Fitting a nanobody to a PemK/MazF family toxin

The site on this target, a PemK/MazF family toxin from a type II toxin-antitoxin system, poses a mixed chemical problem. Greasy and aromatic side chains on its strands and a helix lie among amides, charges and exposed backbone. A binder has to cover the oily parts without stranding polar groups that would otherwise bond to water.

The target sequence: MNEWEIWLAKVSFEDNPNVIKNRPVLILQNNTAIFISAKITSHAPRNDFPGEYKIIEWETAGLKKESTIRLSKLLPLQKQDFIHKLGKLQALDQFNVQRLLKQLYS

The starting nanobody: EVQLVESGGGLVQAGGSLRLSCAASGSIYVSLRMRWYRQAPGKQRELVASILLNFIKDYVDSVKGRFTISRDNAENTLYLQMNSLKPEDTAVYYCWDQDVSNPGLNYWGQGTQVTVSS

Here is the predicted structure of the unmutated complex.
């Protein structure tokens, strides 16, 4: 599991932590035992939330639908949370994600 | 509970180098953003360098080209390599850490003294 890869993973819901669903996630950092990740959704970017990134090259990245990365709330996932690799975020989207992260957390 | 402990400070002549370390201890946590601050006597604490994840680094202009921030995620350790030190770099240096799970929570170290003599 490497940085910028997109994986299907088990994600708990903040509103109801007992609800676990399989969702695409973007791996942003490998901390050996913990992988800092961002959830990906097929919903459009939410206007009232910062850190919503609409993926440009989503099909090449291994996604089946237009998708949004949610960067405002990053997830500490463990190795056992990951199910299988979907693909990898492409260079243009990687650059844009880095710019948005810098703006969001500056 | 997370505790941050700085080390590597000391007395050095102008033009010299020091490497500061900040080790996190306590329960398992993962740092989203880590920073170095410094505070000279009679002055307010100022941001020196920041690292977000492993790749987004920023520096205050007065240290650009001389200081390098880095982190070792396997050891959960933050570093500041300080080269070409000047007397105006004399300060207590503090590490700062933001938890990935709770970005509103952040932690401060106790500080390490750096003294640069002319």
């Amino acid at each position: 599991m490497n940085e910028w890869e997109i994986w299907l993973a088990k994600v708990s819901f903040e509103d109801n932590p007992n609800v676990i669903k399989n969702r695409p996630v973007l791996i942003l950092q490998n901390n050996t035992a913990i992988f800092i990740s961002a959830k990906i959704t097929s919903h459009a970017p939410r206007n009232d939330f910062p850190g919503e990134y609409k993926i440009i090259e989503w099909e090449t990245a291994g996604l089946k639908k237009e998708s949004t990365i949610r960067l405002s709330k990053l997830l500490p996932l463990q190795k056992q949370d990951f199910i299988h690799k979907l693909g990898k975020l492409q260079a243009l989207d990687q650059f844009n994600v880095q710019r948005l992260l810098k703006q969001l957390y500056s | 509970e997370v505790q941050l402990v700085e080390s590597g400070g000391g007395l050095v002549q102008a033009g010299g180098s020091l490497r500061l370390s900040c080790a996190a201890s306590g329960s398992i946590y993962v740092s989203l953003r880590m920073r170095w601050y410094r505070q000279a006597p009679g002055k307010q604490r100022e941001l020196v360098a920041s690292i977000l994840l492993n790749f987004i680094k920023d520096y205050v202009d007065s240290v650009k080209g001389r200081f390098t921030i880095s982190r070792d995620n396997a050891e959960n350790t933050l570093y500041l390599q300080m080269n070409s030190l000047k007397p105006e770099d004399t300060a207590v240096y503090y590490c700062w850490d933001q938890d990935v799970s709770n970005p509103g929570l952040n932690y401060w170290g106790q500080g390490t003294q750096v003294t640069v003599s002319s």

All structures and binding effects here are computed estimates, and only experiments could confirm them. Numbering runs sequentially along each chain, not by an antibody scheme. Each round mutates the incumbent, the best nanobody so far.

At the start, the nanobody's CDR2 loop reaches from the target's strand residues L28 and Q29 to its helix residues Q98, L101, K102 and Y105. CDR1 meets the target's I34, I36 and Y105, while CDR3 touches its I36 and P76.

With R35H+L53G+D58R, the binder is predicted to bind far less avidly, so the starting design stays. No reliable pose emerges, which leaves the causes to inference. In CDR2, glycine removes the leucine that covered the target's L28, Q29 and I36, and arginine puts a positive charge where D58 formed a salt bridge with the target's K102. R35 in CDR1 had only grazed the target.

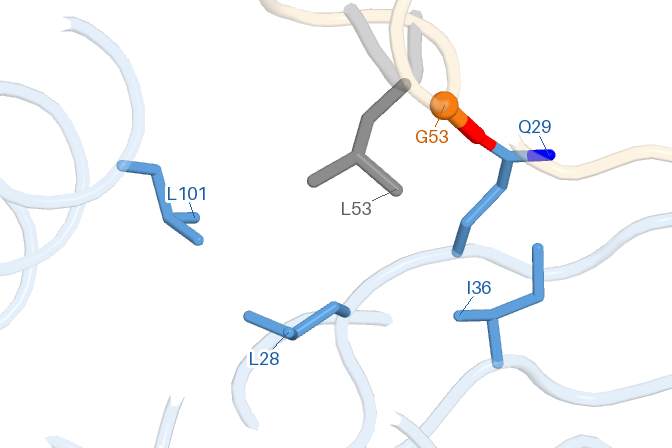
L53G near the target's L28, Q29, I36 and L101, with the old side chain gray, the new one orange and target residues blue. Each close-up shows one of several predicted models, with close polar atoms joined by dashes; the discussion ignores those that don't recur across predictions.

For R33F+L53Y+V100I, predicted affinity is about flat, and the incumbent holds. Phenylalanine in CDR1 gives up the hydrogen bond from R33 to the backbone of the target's Y105. The binder's Y53 still covers the target's L28 and Q29, trading I36 for L101, while I100 in CDR3 shifts from the target's I36 and P76 to L74. Losses and gains may cancel.

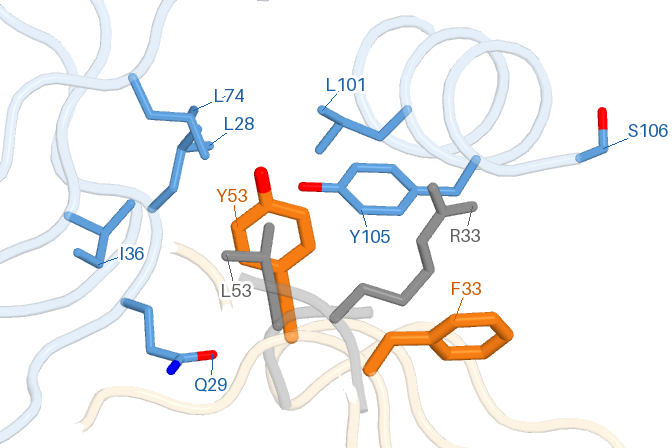
L53Y and R33F, with target residues including L28, Q29, L101 and Y105.

Variant N54H+F55Y+S101V, scored against the target, shows a predicted gain in affinity and becomes the incumbent. In CDR2, H54 keeps the backbone hydrogen bond to the target's Q29 and adds packing and a hydrogen bond with its E3. Y55 still lies against the target's W4 and Q98, but its hydroxyl can now bond to the L28 backbone. V101 in CDR3 finds no lasting contact, and D58 loses its salt bridge. The new hydrogen bonds plausibly explain the gain, though no mutation is tested alone.

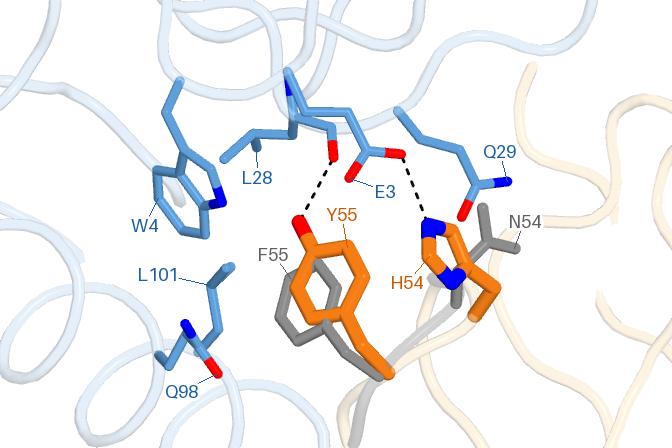
F55Y and N54H beside the target's E3, W4, L28, Q29 and Q98.

With V30I+Y55L+I56G, the binder is expected to bind far less avidly, and the variant is dropped. L55 still touches the target's W4 and Q98 but cannot bond to the L28 backbone. Glycine abandons the packing of CDR2's I56 against the target's Q98, L101 and K102. I30 in CDR1 spreads from the target's I34 onto N31 and I36, apparently too little to compensate.

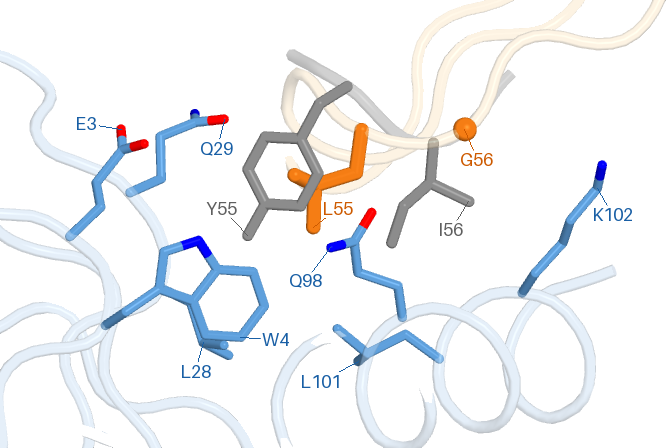
Y55L and I56G, with the target's W4, L28, Q98, L101 and K102.

For V30Y+L52I, computed affinity stays about level, leaving the incumbent in place. The large tyrosine reaches only the target's I34, as valine did. In CDR2, branched I52 keeps contact with the target's Y105 but loses L101, while CDR3 picks up its L74 and P76. Extra bulk at position 30 seems to buy little.

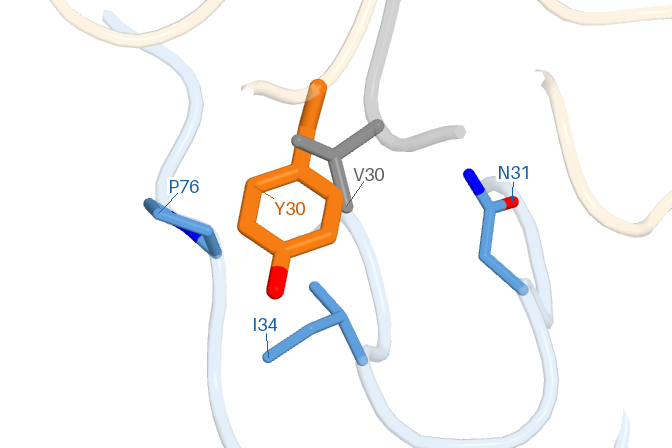
V30Y near the target's N31, I34 and P76.

Variant V30S+P103L brings a predicted gain in affinity, and both mutations carry forward. Serine still touches the target's I34, and position 103 in CDR3 has no stable contact before or after. Nearby, the binder's V100 and V101 settle against the target's P76. Removing a rigid proline may let the loop adjust, but the mutated residues' own contacts do not explain the result.

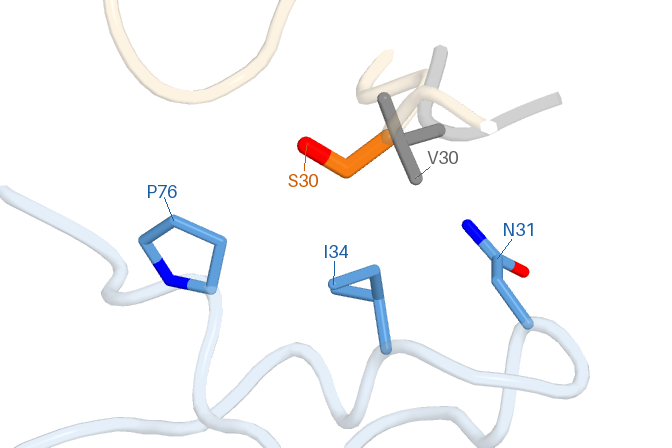
V30S near the target's N31, I34 and P76.

With L32M+L52F+L53K, the binder is predicted to bind less avidly, so the incumbent stays. M32 in CDR1 leaves the target's Y105 for L28, Q29 and I36, and F52 trades the same tyrosine for K102. K53 leaves the target's Q29 and I36 to form a salt bridge with E3 and a hydrogen bond to the L28 backbone. Meanwhile, H54 loses its bonds to the target's E3 and Q29. An attractive new charge pair can come at the expense of existing bonds.

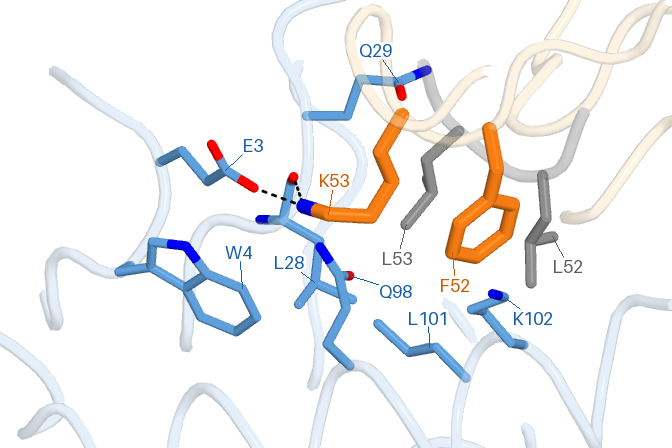
L53K and L52F, with target residues including E3, L28, L101 and K102.

For R33Y+L52I+Y55F+V101A, predicted affinity falls sharply, and the set is discarded. Y33 preserves the packing and backbone bond at the target's Y105, while I52 again loses its L101. F55 gains that leucine but, lacking a hydroxyl, forfeits the bond to the target's L28 backbone. Alanine in CDR3 hardly reaches the target's P76. The missing hydroxyl and thinner CDR3 packing are both plausible costs.

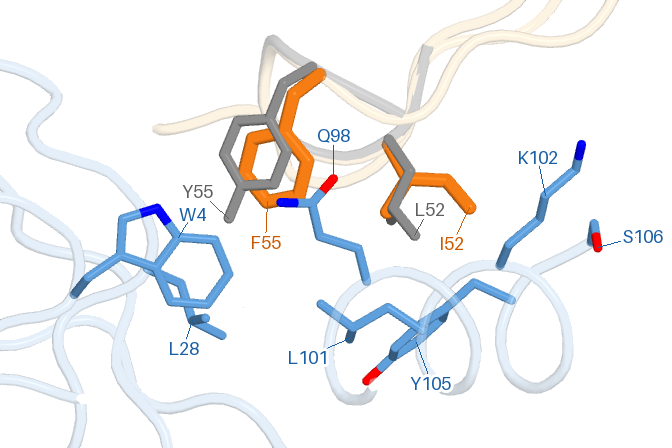
Y55F and L52I, with the target's W4, L28, Q98, L101 and Y105.

Variant S30Y+R33K+L52I shows essentially no change in predicted affinity and is not kept. Lysine, another long hydrogen-bond donor, reproduces arginine's contacts with the target's Y105. Y30 touches only the target's I34, and I52 only its Y105. Elsewhere, the binder's L53 gains the target's L28 while V100 loses P76, perhaps an even exchange.

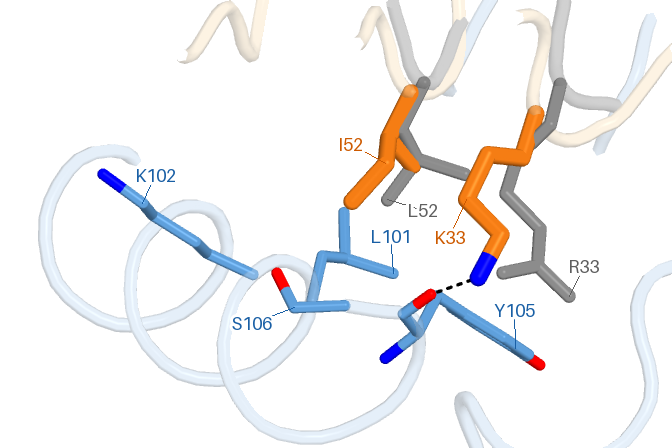
L52I and R33K beside the target's L101, K102, Y105 and S106.

With S30V+H54S+Y55F+V101N, the binder is expected to hold the target much less tightly, and the incumbent remains. Short S54 bonds to the target's Q29 but no longer reaches E3. F55 again lacks the bond to the target's L28 backbone, and polar N101 scarcely meets its P76. V30 adds the target's N31 and I36, yet that broader packing does not appear to replace what is lost.

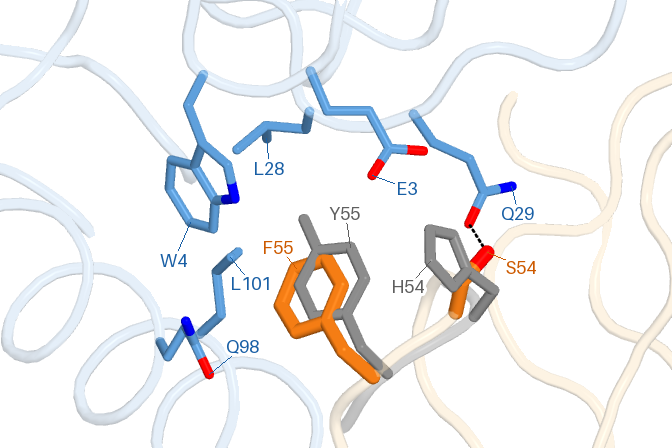
Y55F and H54S beside the target's E3, W4, L28 and Q29.

For S31T+I56F, computed affinity goes down, so neither is kept. Position 31 in CDR1 only brushes the target with either residue. F56 retains the target's Q98 and K102 but loses L101, and its neighbours also slip: L52 off the target's L101, and Y55 off its Q98. A flat ring probably fits this part of the helix less well than compact isoleucine.

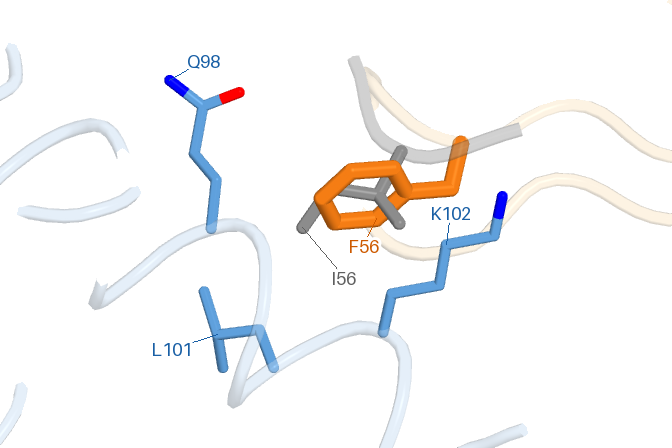
I56F against the target's Q98, L101 and K102.

Variant L32Y+H54R+V100A+V101M shows a large predicted loss in affinity and is set aside. Y32 adds the target's I36 and L74 to its Y105 contact. R54 forms a salt bridge with the target's E3 and bonds to the N30 backbone, but loses histidine's packing on E3 and Q29. In CDR3, M101 keeps the target's P76, while A100 loses I36 and nearly loses P76. Lost packing may outweigh the additions, though the contacts do not clearly account for so large a drop.

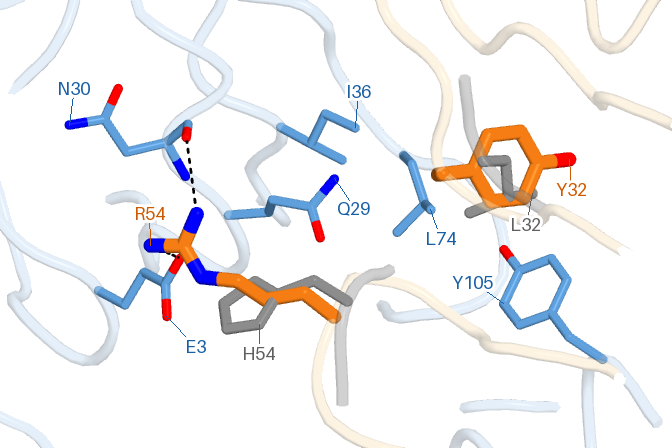
H54R and L32Y, with the target's E3, Q29, N30, I36, L74 and Y105.

With S30T+R33L+L53V, the binder is predicted to bind far more weakly, and the incumbent stands. T30 touches the target's I34 as serine did. L33 cannot donate a side-chain hydrogen bond and only skims the target's Y105, while shorter V53 keeps its Q29 but loses I36. Since R33F lost the same bond in a round that came out level, the shortening at position 53 may be an important part of the cost.

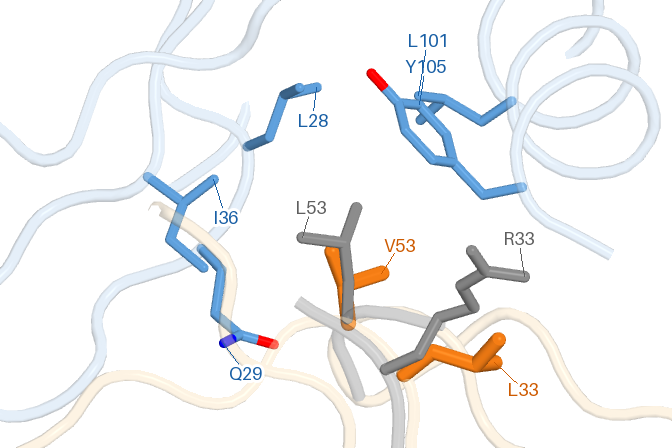
L53V and R33L, with the target's L28, Q29, I36 and Y105.

For S30A+R33K+L52I+G104S, predicted affinity rises, making this the new incumbent. Small, nonpolar A30 touches both I34 and I36 on the target. K33 keeps the backbone bond to the target's Y105, though not the packing, and I52 rests on that tyrosine alone. S104 in CDR3, like the glycine before it, makes no lasting contact. R33K+L52I came out level alongside S30Y, so the difference likely lies in alanine's fit, an indirect effect of serine on the loop, or both.

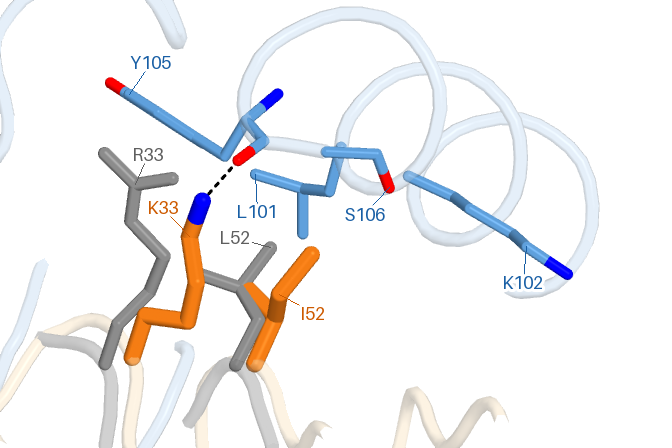
L52I and R33K with the target's L101, K102, Y105 and S106.

Variant A30T+Y55N gives a predicted loss in affinity and is not carried forward. T30 preserves both of alanine's contacts. N55 bonds to the target's E3 but gives up the packing on W4 and Q98 and the bond to the L28 backbone. A small polar group seems a poor substitute for a ring that both covers surface and donates a hydrogen bond.

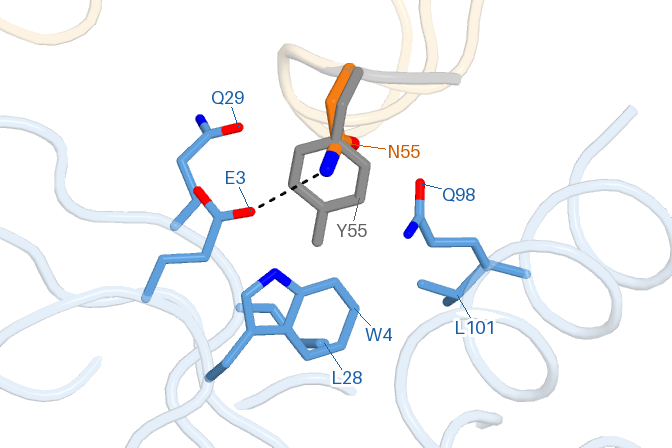
Y55N near the target's E3, W4, L28 and Q98.

With I56S+D58E, the binder is expected to bind less avidly, and the incumbent is unchanged. Serine keeps only the target's K102, letting go of Q98 and L101. D58 had no stable contact by now, and the longer glutamate merely brushes the target's K102 without forming a salt bridge. Lost hydrophobic cover on the helix is the likelier cause.

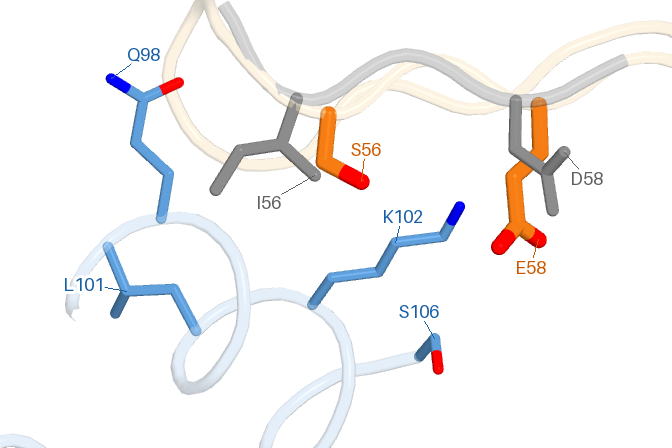
I56S and D58E beside the target's Q98, L101 and K102.

The best design overall comes from the round that introduced S30A+R33K+L52I+G104S, and relative to the start it carries V30A+R33K+L52I+N54H+F55Y+S101V+P103L+G104S. It is predicted to bind far better than the start, with a confidently modelled interface.

Its sequence: EVQLVESGGGLVQAGGSLRLSCAASGSIYASLKMRWYRQAPGKQRELVASIILHYIKDYVDSVKGRFTISRDNAENTLYLQMNSLKPEDTAVYYCWDQDVVNLSLNYWGQGTQVTVSS

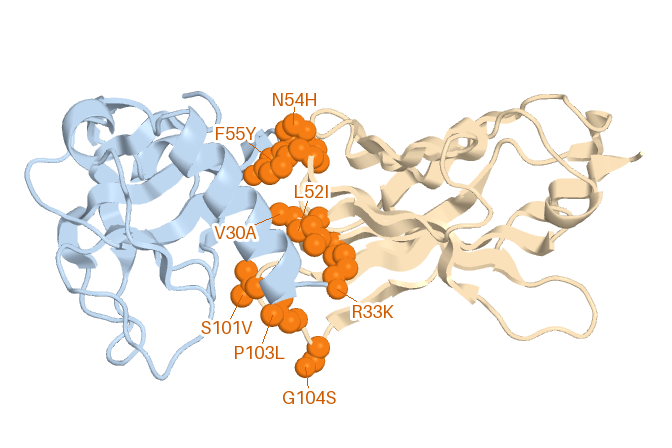
The final complex, with the target pale blue, the binder pale orange and side chains that differ from the start as orange spheres.

The predictions favor an interface centred on CDR2, although mutations came in groups and individual roles remain inferred. Binder position 53 suits a sizeable, largely hydrophobic side chain over the target's L28, Q29 and I36. Histidine at 54 packs against and bonds to the target's E3 and Q29. Tyrosine at 55 covers its W4 and Q98 while bonding to the L28 backbone, and isoleucine at 56 fits against its Q98, L101 and K102.

Around this core, the predictions favor a small residue at binder position 30 beside the target's I34 and I36. Aliphatic residues at 32 and 52, with lysine or arginine at 33, suit the target's Y105. Valines at 100 and 101 cover its patch of I36, L74 and P76.

The predictions argue against shrinking binder positions 53, 56 or 100, putting a phenyl ring at 56, or removing the tyrosine at 55. They also discourage long cations at 53 or 54: both reach the target's E3 with a salt bridge, yet both belong to variants predicted to bind more weakly.